# Designing a minibinder for a DUF3291 protein

The target is a DUF3291 domain-containing protein from Actinomycetes.

Target sequence: MTGAGPHRAVASDRQLAQANVARLRHPVGDPRVAGFVAALDRVNHLADHAPGFVWRHVAEHGHVAVSDEDPLVVLNISVWRDYPALHAFTYRSHHGHFTRRRAEWFERLPQPSTVLWWVAAGTHPTPADALARLAHLRRHGPTPSAFSLRARFDGSGRPERRRGRLADQE

Starting binder: MDYEEALKELDNHIYYTDGLITVKDMEEIIKWLKKKGFSKKVIDKLEKLKDEAKKKGSPDNYGDALEALFEFMDFLEEEKKKEEQ

Predicted complex (target, then binder):
Amino acid sequence: MTGAGPHRAVASDRQLAQANVARLRHPVGDPRVAGFVAALDRVNHLADHAPGFVWRHVAEHGHVAVSDEDPLVVLNISVWRDYPALHAFTYRSHHGHFTRRRAEWFERLPQPSTVLWWVAAGTHPTPADALARLAHLRRHGPTPSAFSLRARFDGSGRPERRRGRLADQE
Amino acid sequence: MDYEEALKELDNHIYYTDGLITVKDMEEIIKWLKKKGFSKKVIDKLEKLKDEAKKKGSPDNYGDALEALFEFMDFLEEEKKKEEQ
């Protein structure tokens, strides 16, 4: 925070950004999606206290509508120390209980709807940044600049190896 | 067999559940694959991965099932390549 040596901060402090886009079946405020709003508050609270959590975009209900032209689209953006931290939070049972009702609240979307990318420590991605990364992933497939949960890249831009698949890599 | 359709449907499942895949979801996927006429080899692969995920995780540990599904998708990609030769 003190901004001493920029080389120390940049070289050692890459962090993992995550964004997820979803389209509500009904507007925020409609009783049919009230459960989503309640679940979001609890999930955000859990995330704020999770090991490896860094930052999340804060807006009404923790999301930003993509545009006035489609107020049903919500965007969730957060930053984590690394993928293991994001993974551990995402797949804990408490989070699972709240997101199990996703089909009640959201429509199916053309894939993909979740994008990952690395940022310099202290970076707070904007909704525009996140949407650009998602568009890049959709157009090109996974790349070091924008990738998916299945096909990940490390902070140096190298493909991450799935241990069970590549166990004899030495 | 239409591996591309299966891969797209699996991506949709992951989206719809926000990646919170359960053993129950894997059972439903197996039923879907059987209905679509996928080979015994393909079905057995997912059955094995499902059973392994079930043994590893507690009832509330979704991460094991998701990683198993990712491995299955990798397997489908390889099978698709073989069929295109």

Every structure and binding outcome here is a computational prediction, and none comes from an assay.

## 1. D18->N

The binder's loop residue D18 rests against the target's R102. Is D18->N expected to increase affinity?

Yes, an increase is expected, and this design becomes the parent. The binder shifts, and N18 hydrogen-bonds to the target's S113 and T114, and through backbone to Y91. Binder Y15 loses its packing against target L109 and S113. A neutral amide can both donate and accept hydrogen bonds, which may suit this uncharged polar patch.

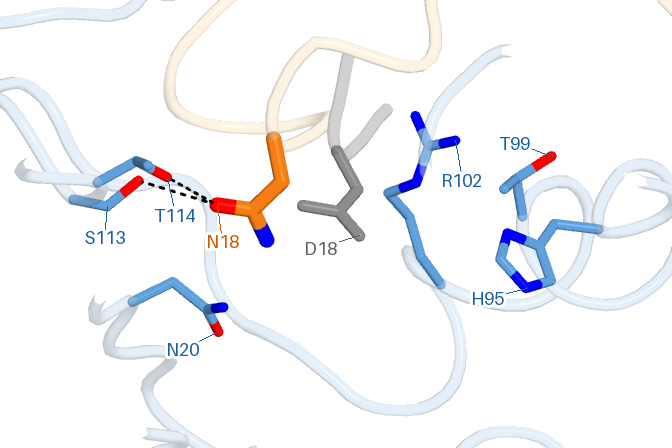
D18->N near target N20, R102, S113 and T114, with the old side chain gray, the new one orange and target residues blue. Throughout, dashed lines are the polar contacts of just the one model drawn; the text goes by what most predictions agree on, which may be fewer bonds.

## 2. M73->R

M73, on the binder's helix 4, lies against target R150. Would M73->R tighten or loosen the predicted grip?

Loosen it greatly. No reliable binding pose emerges, plausibly because the new arginine repels R150.

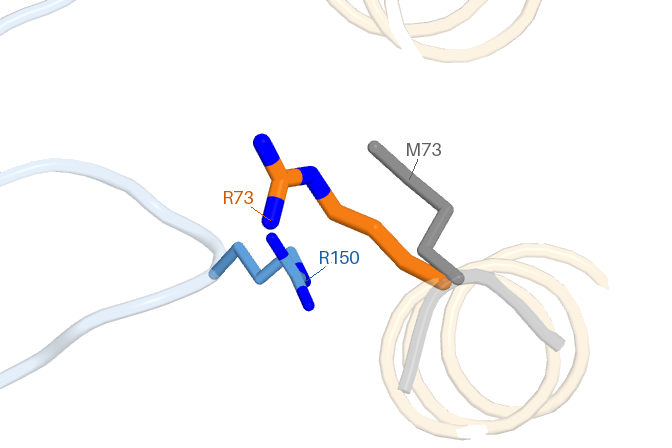
M73->R beside target R150, overlaid on the parent's pose.

## 3. D64->N

D64, also on helix 4, forms a salt bridge with target R92. What happens to predicted affinity when D64->N is introduced?

It rises sharply, and the substitution is carried forward. N64 has no persistent target contact, but binder Y15 gains packing against target P110, while binder N18 meets target N20 and hydrogen-bonds to the V21 backbone. Giving up the bridge may let the binder settle better elsewhere.

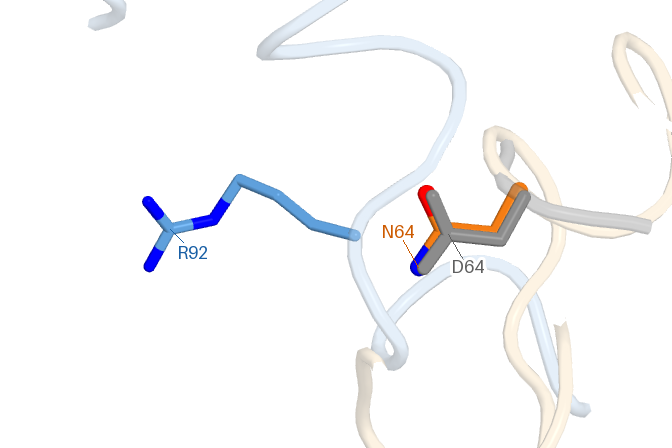
D64->N beside target R92.

## 4. F70->G

The ring of binder F70 sits against target L149, R150 and R162. Does the F70->G design retain less predicted affinity than the parent?

Yes, far less, and its placement becomes uncertain. Glycine removes a broad hydrophobic surface and may also destabilize helix 4.

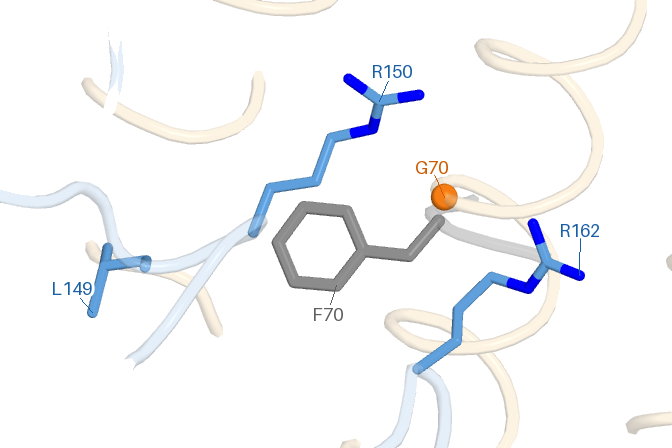
F70->G with target L149, R150 and R162.

## 5. E67->R

E67, on helix 4, only grazes target H87, R152 and R162. Between the E67->R design and the parent, which is predicted to bind more tightly?

The parent, by a wide margin. The new design finds no dependable pose. Charge acts beyond direct contact, so reversing it near these arginines probably turns attraction into repulsion.

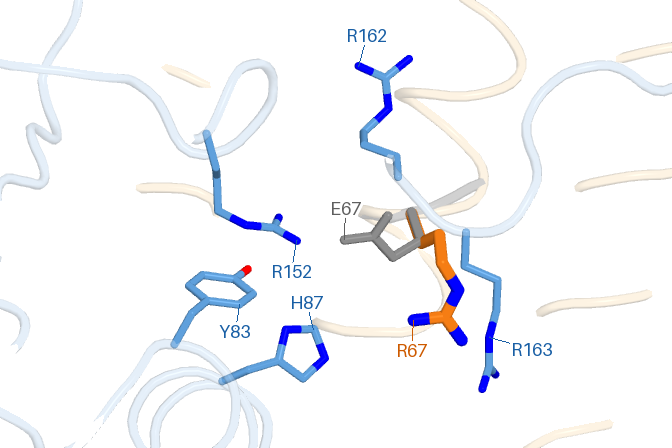
E67->R near target H87, R152 and R162, overlaid on the parent's pose.

## 6. E77->R

Farther along that helix, E77 makes a salt bridge with target R150. Is E77->R expected to increase affinity?

No; a large decrease is expected, with no trustworthy pose. The likely cause is a positive charge facing R150 where its acidic partner used to be.

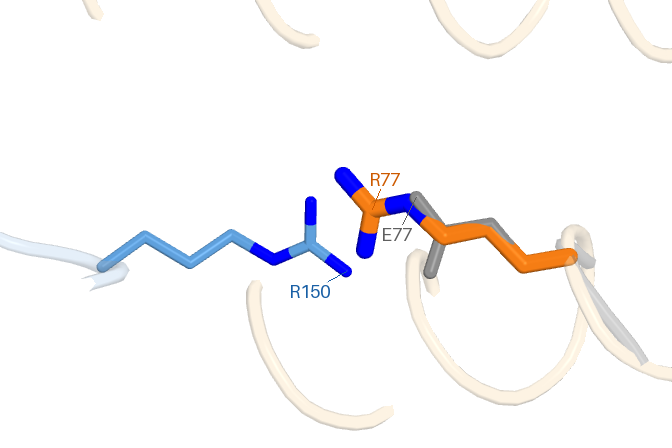
E77->R beside target R150, overlaid on the parent's pose.

## 7. Y15->H

On the binder's helix 1, Y15 lies along target L109, P110, Q111 and P112, with a backbone hydrogen bond to S113. Would Y15->H tighten or loosen the modelled grip?

Loosen it. H15 keeps Q111, P112 and the hydrogen bond but loses L109 and P110. Binder Y16 also leaves target F106, and binder N18 releases target V21. The smaller, more polar ring seems to cover this proline-rich loop less well.

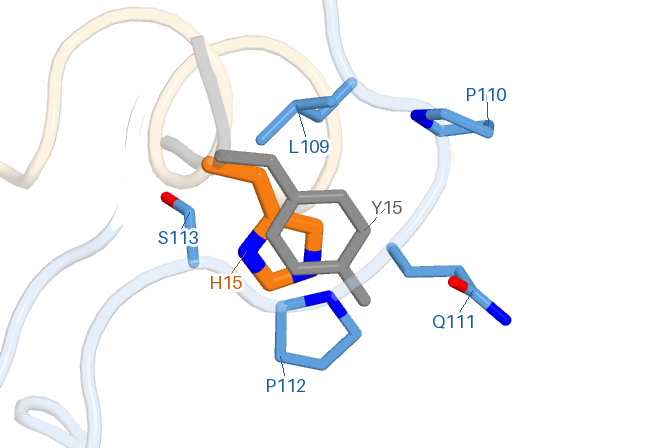
Y15->H along target residues L109 to S113.

## 8. Y16->L

Next door, binder Y16 contacts target R102, F106, E107 and R108. What happens to computed affinity with Y16->L?

It falls steeply. The binder moves, leaving L16 against target A103, and binder Y15 trades target P110, P112 and S113 for E107 and R108. Leucine apparently cannot replace the flat aromatic face that holds helix 1 in position.

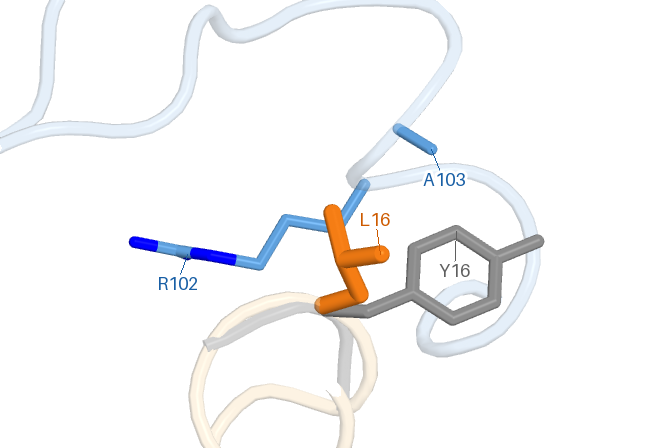
Y16->L near target R102 and A103, with the parent overlaid on the new pose.

## 9. L66->E

L66, on helix 4, nestles against target Y91. Does the L66->E design retain less predicted affinity than the parent?

Yes, much less, and no convincing pose remains. Although acids serve elsewhere on this helix, burying one against an aromatic ring probably costs too much lost hydration.

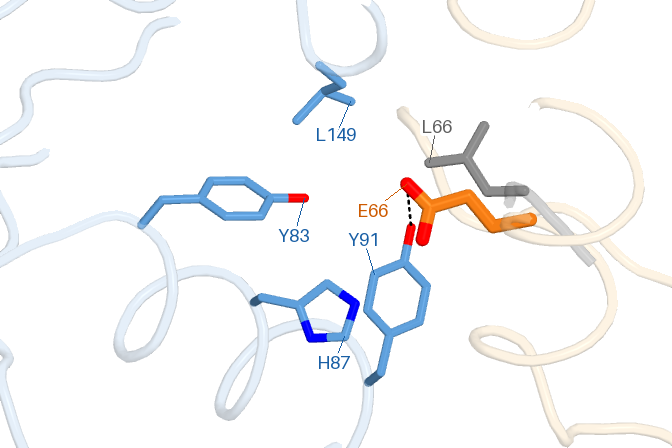
L66->E near target H87, Y91 and L149.

## 10. L20->I

The binder's loop residue L20 touches target T90, Y91 and H95 and makes a backbone hydrogen bond to R102. Compare L20->I with the parent: which is expected to bind more tightly?

The parent, by far. I20 touches Y91 and T99, losing T90, H95 and the hydrogen bond. Binder Y15, T17 and N18 lose contacts too. Isoleucine is leucine's size but branches nearer the backbone, which may distort the loop's fit.

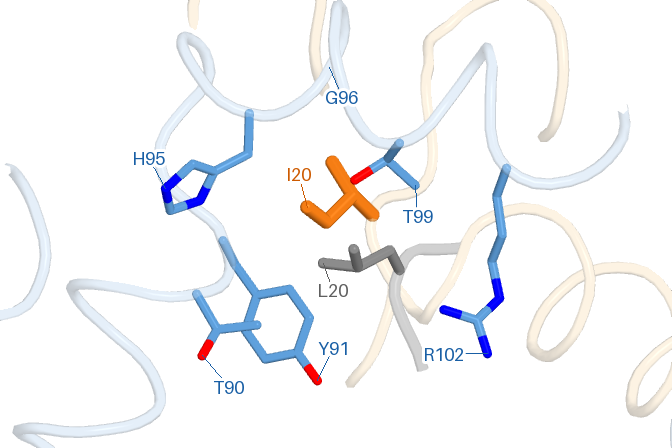
L20->I among target T90, Y91, H95, T99 and R102.

## 11. G63->F

G63, on helix 4, makes only glancing contact with target H87 and Y91. Is G63->F expected to increase affinity?

No; a large drop is expected. F63 finds no lasting partner, and the pose changes. Binder N64 and E67 gain hydrogen bonds to target H87 and Y83, respectively, but binder Y15 and Y16 lose packing. There is probably no room for a ring here.

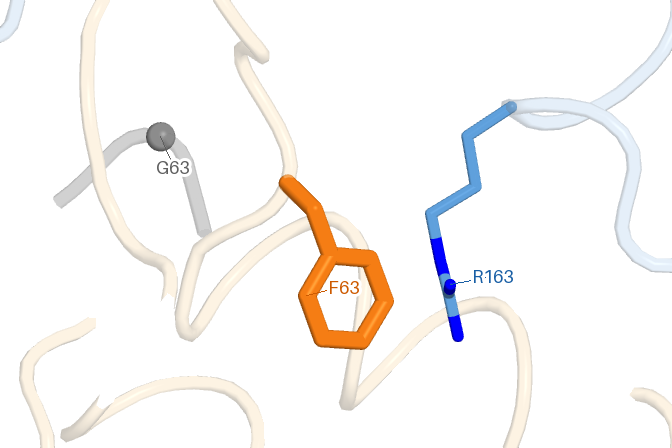
G63->F with target R163, the parent overlaid on the new pose.

## 12. E71->R

E71, on the same helix, brushes target G164 and L166. Would E71->R tighten or loosen the predicted grip?

Loosen it. R71 only skims target L166 and Q169. The binder shifts, and its Y15 slides from target P110, P112 and S113 toward E107 and R108. Repulsion from the target's arginine-rich tail may be responsible.

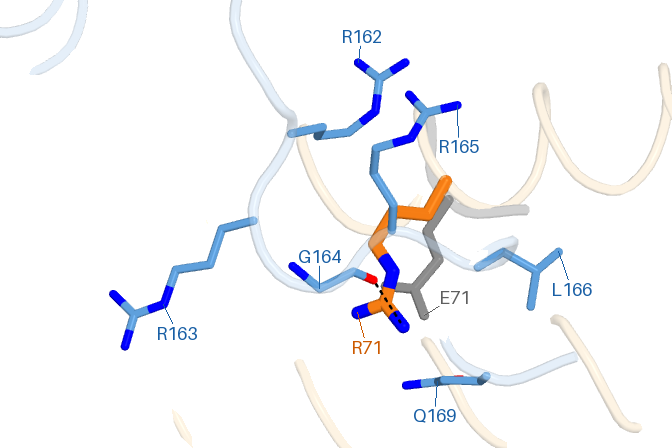
E71->R near target residues R162 to L166 and Q169.

## 13. N12->K

N12, on helix 1, lightly touches target L109 and P110. What happens to predicted affinity when N12->K is introduced?

It rises, and this design becomes the parent. K12 holds no consistent target contact, so the contacts do not explain the gain. Lysine favors helices more than asparagine does and might steady helix 1.

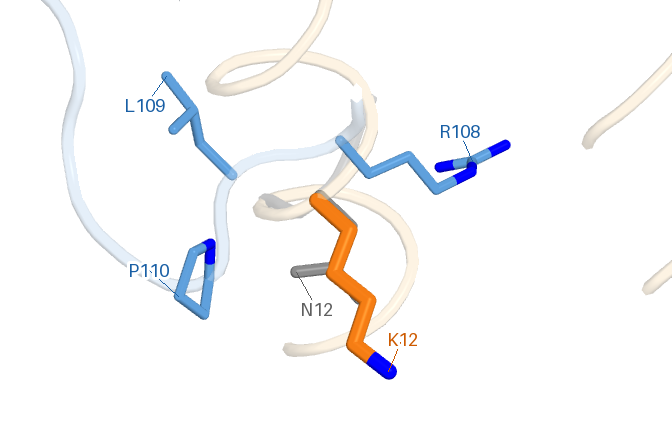
N12->K near target R108, L109 and P110.

## 14. T17->E

T17, on helix 1, leans against target R102. Does the T17->E design retain less computed affinity than the parent?

Yes, far less. E17 keeps that contact and forms salt bridges with target R102 and R108. However, binder Y16 gives up target R102 and F106 for L109, which binder Y15 loses. The new bridges seem to come at the expense of more valuable aromatic packing.

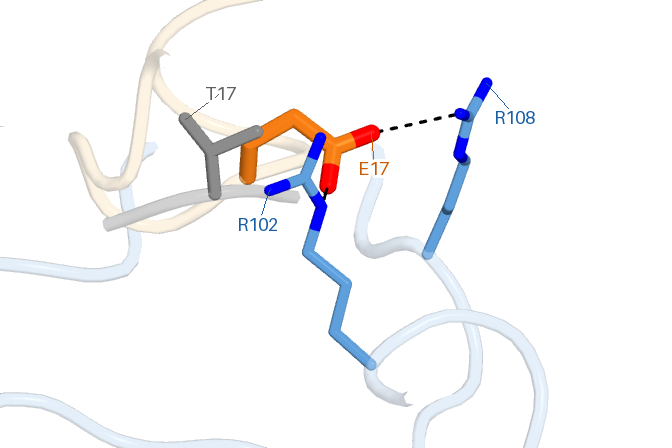
T17->E with target R102 and R108.

## 15. K81->E

K81, on helix 4, has no regular contact with the target. Which is predicted to bind more tightly, the K81->E design or the parent?

Neither; they look about equivalent, and the parent stays. E81 also lacks a steady partner. Binder D60 gains a backbone hydrogen bond with target S93, while binder L20 loses target T90. Position 81 is probably too remote for its charge to matter much.

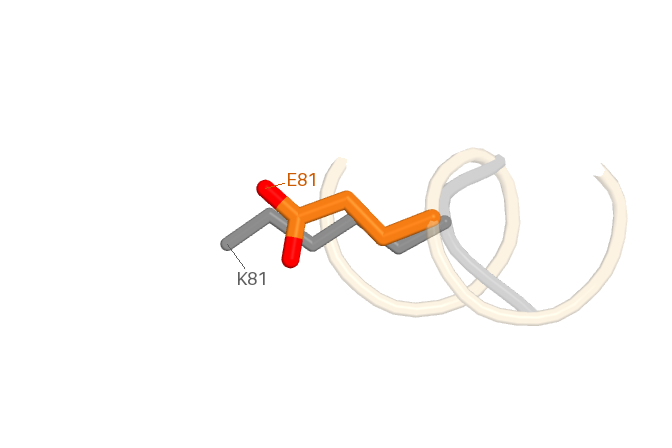
K81->E, with no target residue close enough to draw.

## What this target wants

The best design carries N12->K/D18->N/D64->N. It is predicted to bind far better than the start, with a confidently modelled interface.

Final binder: MDYEEALKELDKHIYYTNGLITVKDMEEIIKWLKKKGFSKKVIDKLEKLKDEAKKKGSPDNYGNALEALFEFMDFLEEEKKKEEQ

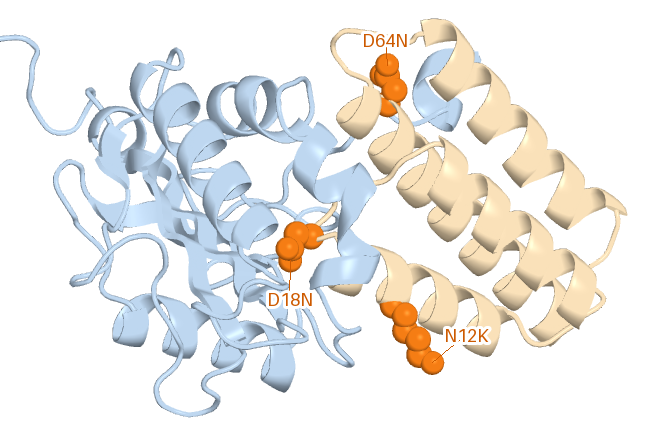
The final complex, with the target pale blue, the binder pale orange and side chains changed from the start as orange spheres.

Along the target's stretch from R102 to S113, the predictions favor tyrosines at binder positions 15 and 16, with threonine rather than glutamate at 17. They prefer asparagine at 18, reaching target N20, V21 and S113. Around target Y91, they favor leucines at binder positions 20 and 66 and glycine at 63, beside the untested contacts of binder D60 and Y62. Asparagine at 64 and lysine at 12 help without steady contacts of their own.

Facing the target's arginine-rich region around R150 and R162, the predictions favor hydrophobic F70 and M73 on the binder, flanked by acidic E67, E71 and E77; the untested D74 adds salt bridges. They disfavor arginine on this face, charge at 66, bulk at 63, smaller side chains at 15, 16 and 70, and salt bridges that displace the tyrosines' packing.